Editing a minibinder against a VRR-NUC domain protein

The binder, a 75-residue miniprotein, covers an exposed strand and its flanking helices on a VRR-NUC domain-containing protein from Sphingomonadaceae. All structures and binding effects here are computed, not measured, and may be mistaken.

Target: MSEIAIQTRFRARVKMLCPAVSVVAIPNAGKRTRGAAAQVKREGLSAGFPDVMCLWSHGNDPANVEPRIAFIEFKATKGRMSENQSEWFERLARNGFDVSVQRDANEAIAWLRALGAPFLMMEAA

Starting binder: MRKWYTIYIQFKRPDGSFTDEPTLNLIASPDNALRVLANAKREGNKAKVFDSDGKEITEEEVEKHARELRAEYER

Structure prediction before any mutation:
Amino acid sequence: MSEIAIQTRFRARVKMLCPAVSVVAIPNAGKRTRGAAAQVKREGLSAGFPDVMCLWSHGNDPANVEPRIAFIEFKATKGRMSENQSEWFERLARNGFDVSVQRDANEAIAWLRALGAPFLMMEAA
Amino acid sequence: MRKWYTIYIQFKRPDGSFTDEPTLNLIASPDNALRVLANAKREGNKAKVFDSDGKEITEEEVEKHARELRAEYER
């Protein structure tokens, strides 16, 4: 299964199973013209940043709600991390964010659940 | 937070073998690391944990770090 197919399935499953989590795509690739590439670089897109950001809130106390942010890089079964991706992973982890390489949509869901994302009472298969 | 945990997880296949390519996780807090490790155990997966200096550590060492952080926060 391709990286985009895995990501698409993951996004659909989160929308169904845990709608309180926002799944935001970070389009680091796709511009191939020199003009378009220069423009996105001026706008601050960085090579190797993770594909997806997941956002939610933790806590039931209105005075003590804690924001949560986690990042996922999707890879096909044998896909490897680039040097830029590894550097971004370390930068994000050093700053207190959780990051993961995921090769399966269901395992990515299980990972979010382990991090405490507020899944609905329905069990994910 | 400046420290993180590196966790490699090999997933158990239906035939009882394990995947060759581990899933890489960098987890910023010991509590979240413990949750990730607990999930791997529950599913029968293999996990290895390293500190941010690259030293392989145990789940008990992660638990100790979690207790130390809570005690420091309470001072």

The binder's second strand pairs with the target's, through backbone hydrogen bonds from binder Leu24 and Leu26 to target Val101 and Val99.

Trial 1 changes binder Leu26 to Ile and Asn39 to His. Leu26 rests against target Phe89, Glu90, Ala93 and Val99, while Asn39, on the first helix, grazes target Ala110 and Ala114. The result is a poorer predicted binder and is dropped. His39 meets Ala110, but Ile26 loses Glu90 and Ala93, and its strand neighbours shed contacts too. Branching close to the backbone may shorten its reach.

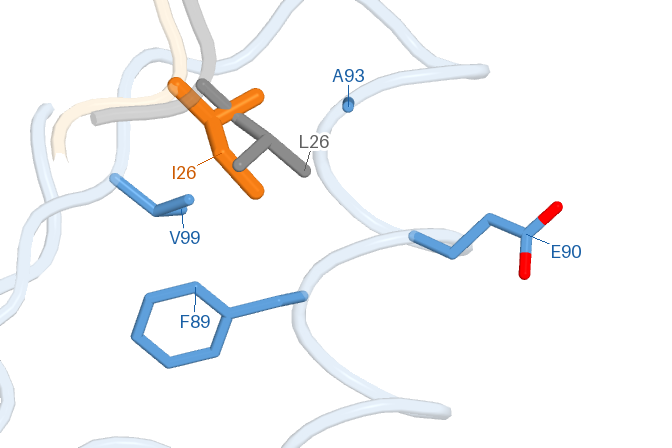
Leu26 to Ile beside target Phe89, Glu90, Ala93 and Val99, with the old side chain gray, the new one orange and target residues blue. Dashes in these pictures mark polar contacts in a single prediction; only those that persist from model to model count as bonds in the text.

Trial 2 changes Phe11 to Tyr and Leu24 to Ser. Loop residue Phe11 touches target Glu107, and Leu24 lies against target Phe89 and Val101. The pair is predicted to be harmful and is discarded. No reliable complex emerges, so either edit could be responsible, though serine offers little to a nonpolar surface.

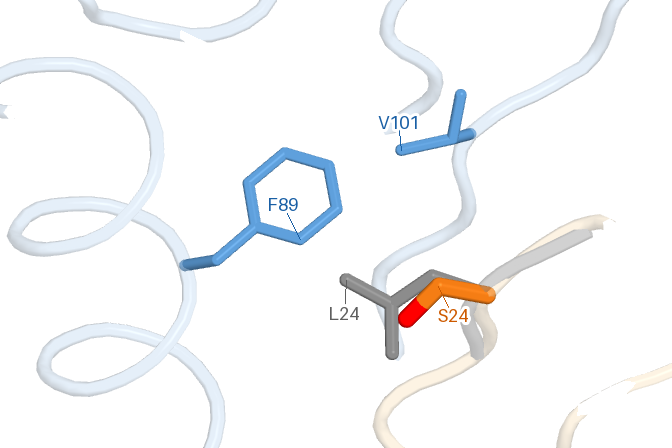
Leu24 to Ser, with target Phe89 and Val101.

Trial 3 combines Asn25 to Gln with Asn39 to His. On the pairing strand, Asn25 hydrogen-bonds to target Ser100 and Trp111, while Asn39 hardly reaches the target. This is a better predicted binder and becomes the working design. Gln25 keeps the Trp111 bond and lies against both Ser100 and Trp111, and His39 contacts target Ala110. Both larger side chains probably fill space, but their contributions cannot be separated.

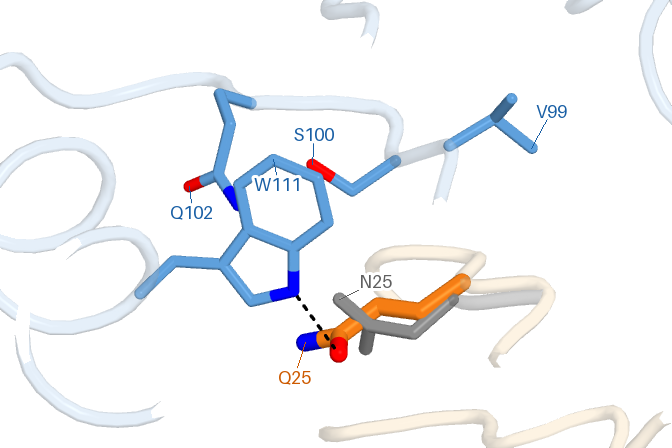
Asn25 to Gln, with target Ser100 and Trp111.

Trial 4 changes Leu26 to Phe and Ala28 to Asp. Leu26 occupies the patch around target Phe89. Just past the strand, Ala28 touches target Gly96 and bonds through its backbone to target Asp98. The edits are predicted to be very harmful and are dropped. The binder cannot be placed with confidence. The ring may be too bulky, or the new carboxylate may repel Asp98.

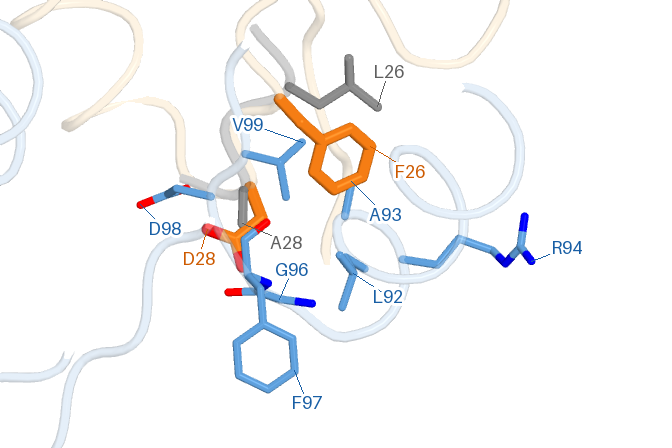
Leu26 to Phe and Ala28 to Asp, overlaid on the earlier pose, near target Ala93, Gly96 and Asp98.

Trial 5 changes Glu21 to Asp, at a loop position touching target Lys78, and Leu26 to Met, in the Phe89 patch. Together they are predicted to be harmless but bring no gain, so the working design stands. Asp21 has no lasting contact, while Met26 keeps all of leucine's partners. Flexible, nonpolar methionine seems able to fill the same space.

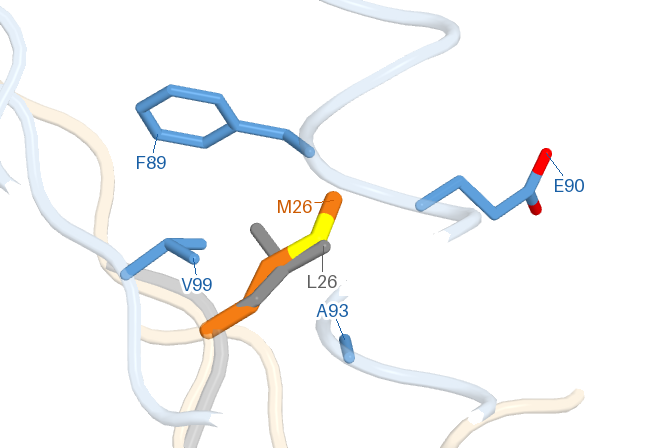
Leu26 to Met, with target Phe89, Glu90, Ala93 and Val99.

Trial 6 changes Ile27 to Phe and Arg35 to Glu. Ile27 sits against target Asp98 and Trp111, and helix residue Arg35 touches target Ala114 and bonds to its backbone. The variant is a far poorer predicted binder and is set aside. Its placement is uncertain. Crowding by the ring and the charge reversal are both plausible causes.

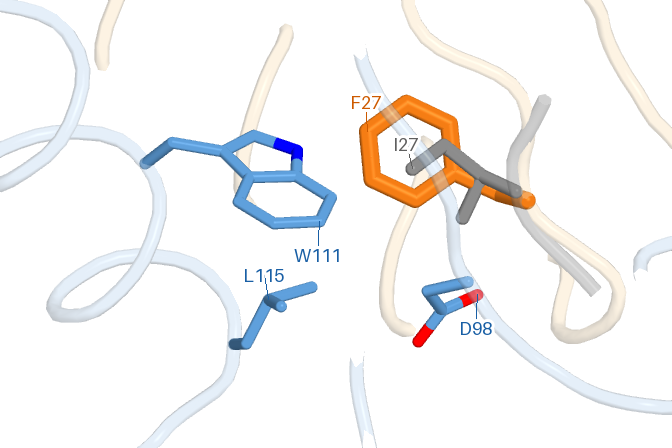
Ile27 to Phe, with target Asp98, Trp111 and Leu115.

Trial 7 changes Lys12 to Arg, Ala28 to Gly and Glu43 to His. Loop residue Lys12 has no steady partner, Ala28 touches target Gly96, and helix residue Glu43 sits near the like charge of target Glu107. The set is predicted to be helpful, and all three edits carry forward. Arg12 stays free. Gly28 keeps the bond to target Asp98 and adds a backbone bond to target Phe97, while His43 hydrogen-bonds to target Glu123, as His39 now does. Closer backbone approach and relief of repulsion may both contribute.

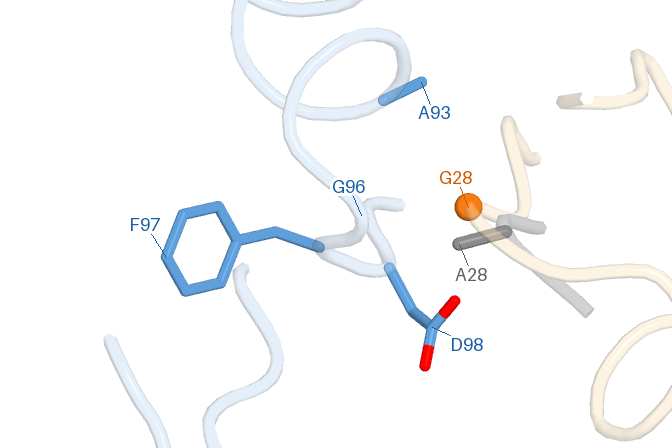
Ala28 to Gly, with target Gly96, Phe97 and Asp98.

Trial 8 changes Ser29 to Lys and His39 to Leu. Loop residue Ser29 brushes target Asp98, and His39 contacts target Ala110, Ala114 and Glu123. Predicted binding is much poorer, and neither edit is kept. Lys29 gains a salt bridge to Asp98 and a bond to the backbone of target Gly96, while Leu39 keeps the alanines but loses Glu123. That polar contact may matter more than the additions.

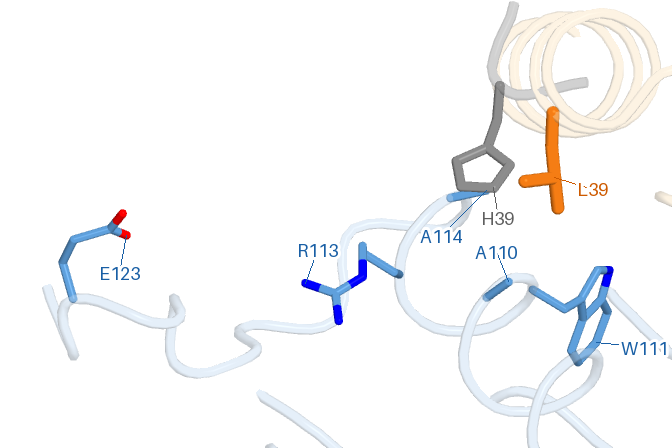
His39 to Leu, with target Ala110, Ala114 and Glu123.

Trial 9 changes Arg2 to Thr and His39 to Trp. Near the binder's N-terminus, Arg2 leans on target Asn95, and His39 bonds to target Glu123. These edits are predicted to be harmful and are left behind. Thr2 only skims the target, and Trp39, like leucine, holds the alanines without Glu123. This again suggests a role for histidine's bond, although the Asn95 contact also disappears.

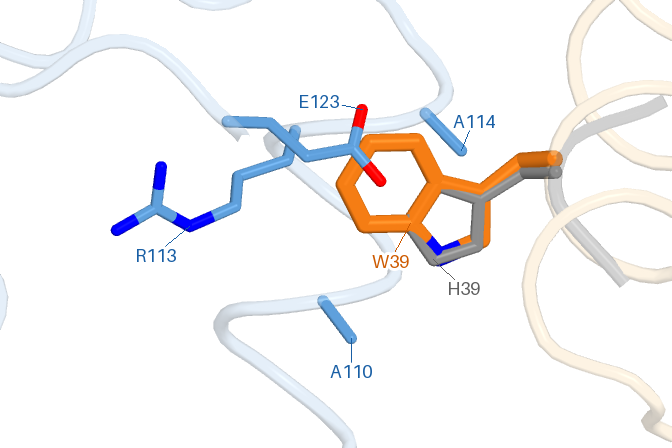
His39 to Trp, with target Ala110, Ala114 and Glu123.

Trial 10 changes Leu24 to Phe, Gly28 to Arg and Asn32 to Leu. Leu24 touches target Val101, Gly28 bonds to target Phe97 and Asp98, and helix residue Asn32 bonds to Asp98 and touches target Leu115. A far poorer predicted binder results and is rejected. There is no trustworthy complex to inspect, but leucine cannot supply asparagine's side-chain bond, and added bulk could disturb the strand pairing.

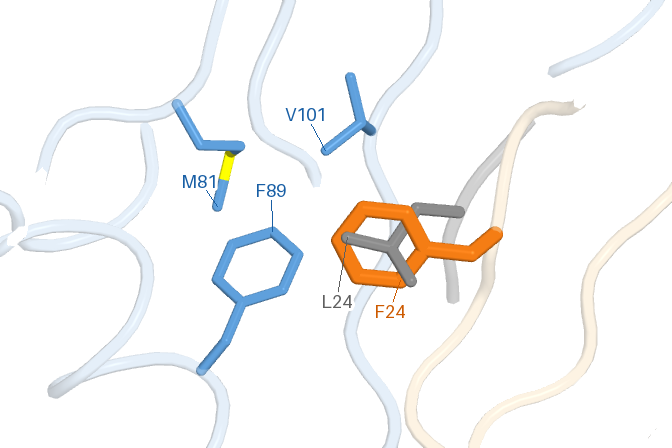
Leu24 to Phe, overlaid on the earlier pose, with target Met81, Phe89 and Val101.

Trial 11 changes Trp4 to Arg and Leu24 to Val. From the first strand, Trp4 covers target Glu90, Ala93 and Arg94, while Leu24 pairs with target Val101. The combination is predicted to be very harmful and is dropped. The binding mode is unresolved. Replacing a broad ring with a positive charge beside Arg94 may be costly, as may shortening Leu24.

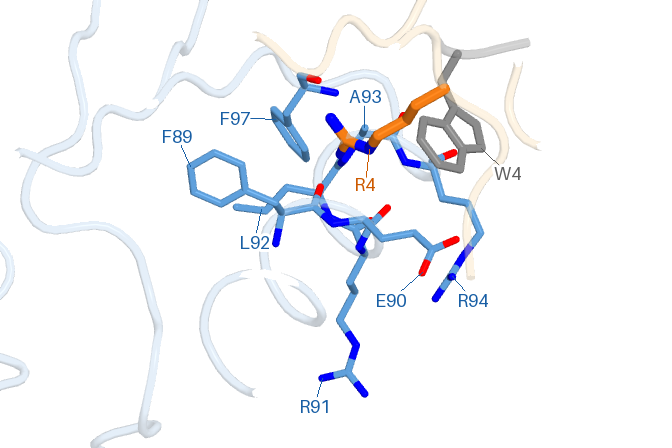
Trp4 to Arg, overlaid on the earlier pose, with target Glu90, Ala93 and Arg94.

Trial 12 changes Phe11 to Gly, Leu26 to Ile and Ile27 to Val. On the target, Phe11 touches Glu107, Leu26 the Phe89 patch, and Ile27 Asp98 and Trp111. This is a much poorer predicted binder, so the working design stays. No dependable arrangement is found, perhaps because nonpolar contact shrinks in several places at once.

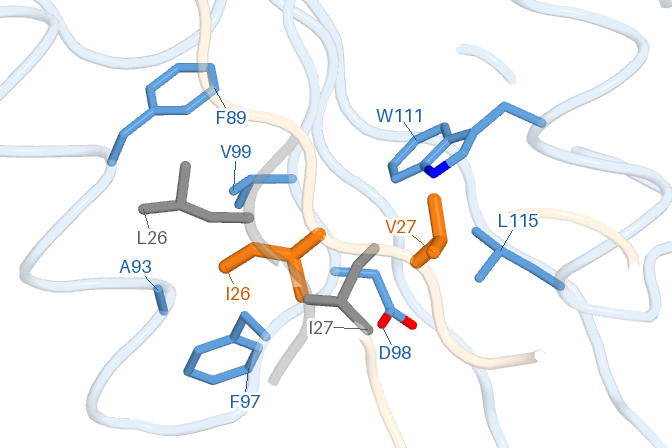
Leu26 to Ile and Ile27 to Val, with target Phe89, Ala93, Asp98 and Trp111.

Trial 13 changes Glu21 to Met and Leu24 to Ala. Glu21 now grazes target Arg103, and Leu24 rests on target Val101. The pair is predicted to be harmful and is not kept. Met21 makes only glancing contact, and Ala24 retains the backbone bond without packing against Val101. Alanine may be too small for this position.

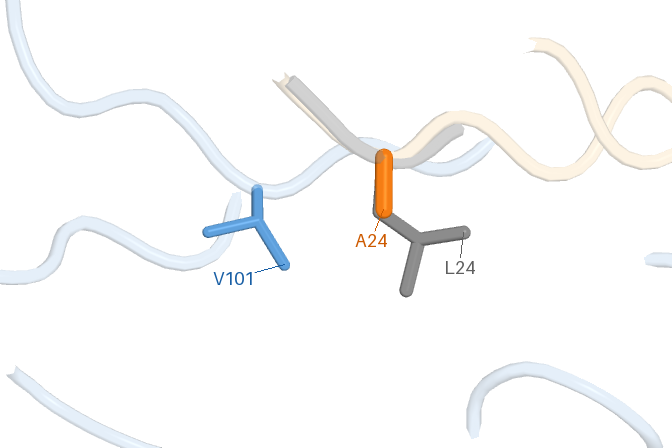
Leu24 to Ala, with target Val101.

Trial 14 changes Gln25 to Phe, Leu26 to Asp and Gly28 to Tyr. Gln25 contacts target Ser100 and Trp111, Leu26 fills the Phe89 patch, and Gly28 bonds to target Phe97 and Asp98. The predicted harm is large, and the edits are discarded. The complex is too uncertain to read, but burying a charge between two new rings probably strains the pairing.

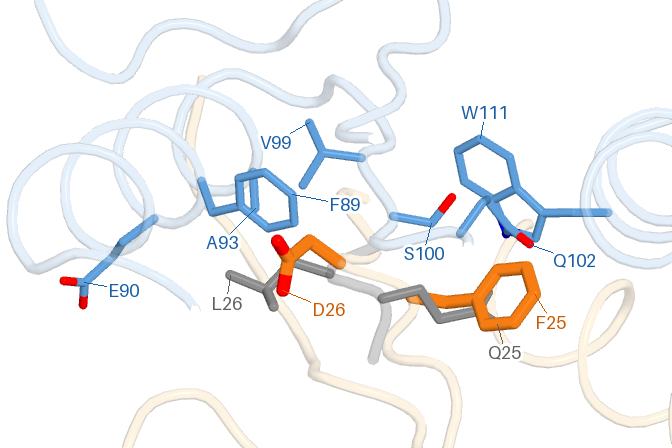
Leu26 to Asp and Gln25 to Phe, overlaid on the earlier pose, with target Phe89, Glu90, Ser100 and Trp111.

Trial 15 changes Ile9 to Val and Thr23 to Val. Ile9, on the first strand, has no steady target contact, and Thr23, on the second, brushes target Val101, Gln102 and Glu107. The variant is a better predicted binder and becomes the working design. Val9 stays off the interface, while Val23 settles against Glu107. Binder Phe11 reaches target Ala110, and Leu24 gains a backbone bond to target Ser100 while losing its packing against Val101. Valine suits strands, so either edit may help seat the sheet.

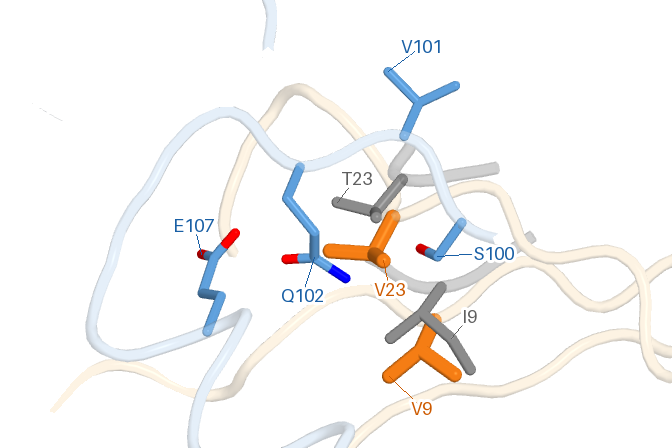
Thr23 to Val and Ile9 to Val, with target Ser100, Val101, Gln102 and Glu107.

Trial 16 changes Leu24 to Met and Gln25 to Met. Leu24 bonds through its backbone to target Ser100 and Val101, and Gln25 bonds to target Trp111. The edits are predicted to be harmless, with no advantage, and are not adopted. Met24 reaches target Phe89. Met25 keeps glutamine's packing without its hydrogen bond, and binder Ile27 loses Trp111. Gains and losses may cancel.

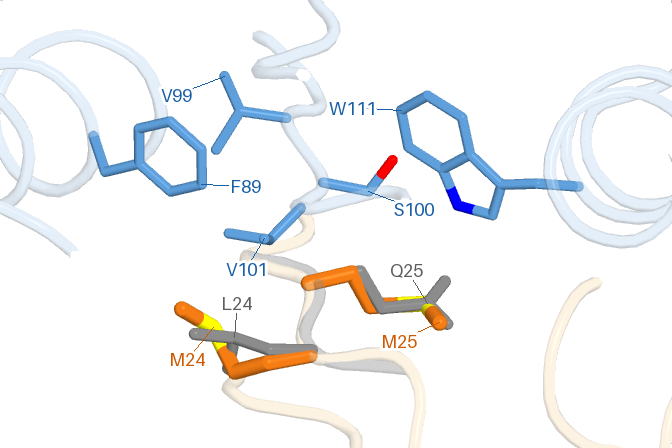
Gln25 to Met and Leu24 to Met, with target Phe89, Ser100, Val101 and Trp111.

The best design is that of trial 15, a far better predicted binder than the start. It carries Ile9 to Val, Lys12 to Arg, Thr23 to Val, Asn25 to Gln, Ala28 to Gly, Asn39 to His and Glu43 to His.

Final binder: MRKWYTIYVQFRRPDGSFTDEPVLQLIGSPDNALRVLAHAKRHGNKAKVFDSDGKEITEEEVEKHARELRAEYER

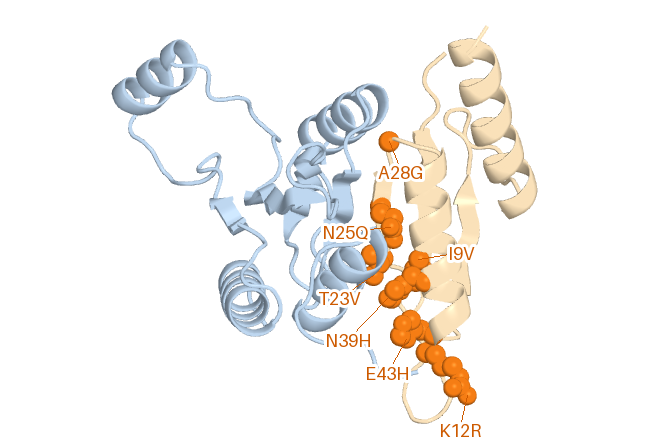
The final complex, with the target pale blue, the binder pale orange and side chains that differ from the start as orange spheres.

The predictions favor a binder whose residues 24 to 28 run along target Phe97 to Val101, held by backbone hydrogen bonds. Because edits come in groups, individual preferences remain inferences. On the binder, they point to leucine or methionine at 24 and 26, glutamine or perhaps methionine at 25 against target Trp111, isoleucine at 27 and glycine at 28. Around that strand, they favor Trp4 over the target's Glu90 to Arg94 helix, Phe11 and Val23 against target Glu107, Asn32 bonding to target Asp98, and histidines at 39 and 43 bonding to target Glu123. They disfavor designs with aromatic rings added along the pairing strand, small residues at 24, isoleucine or aspartate at 26, bulky or charged residues at 28, or large hydrophobic replacements for His39.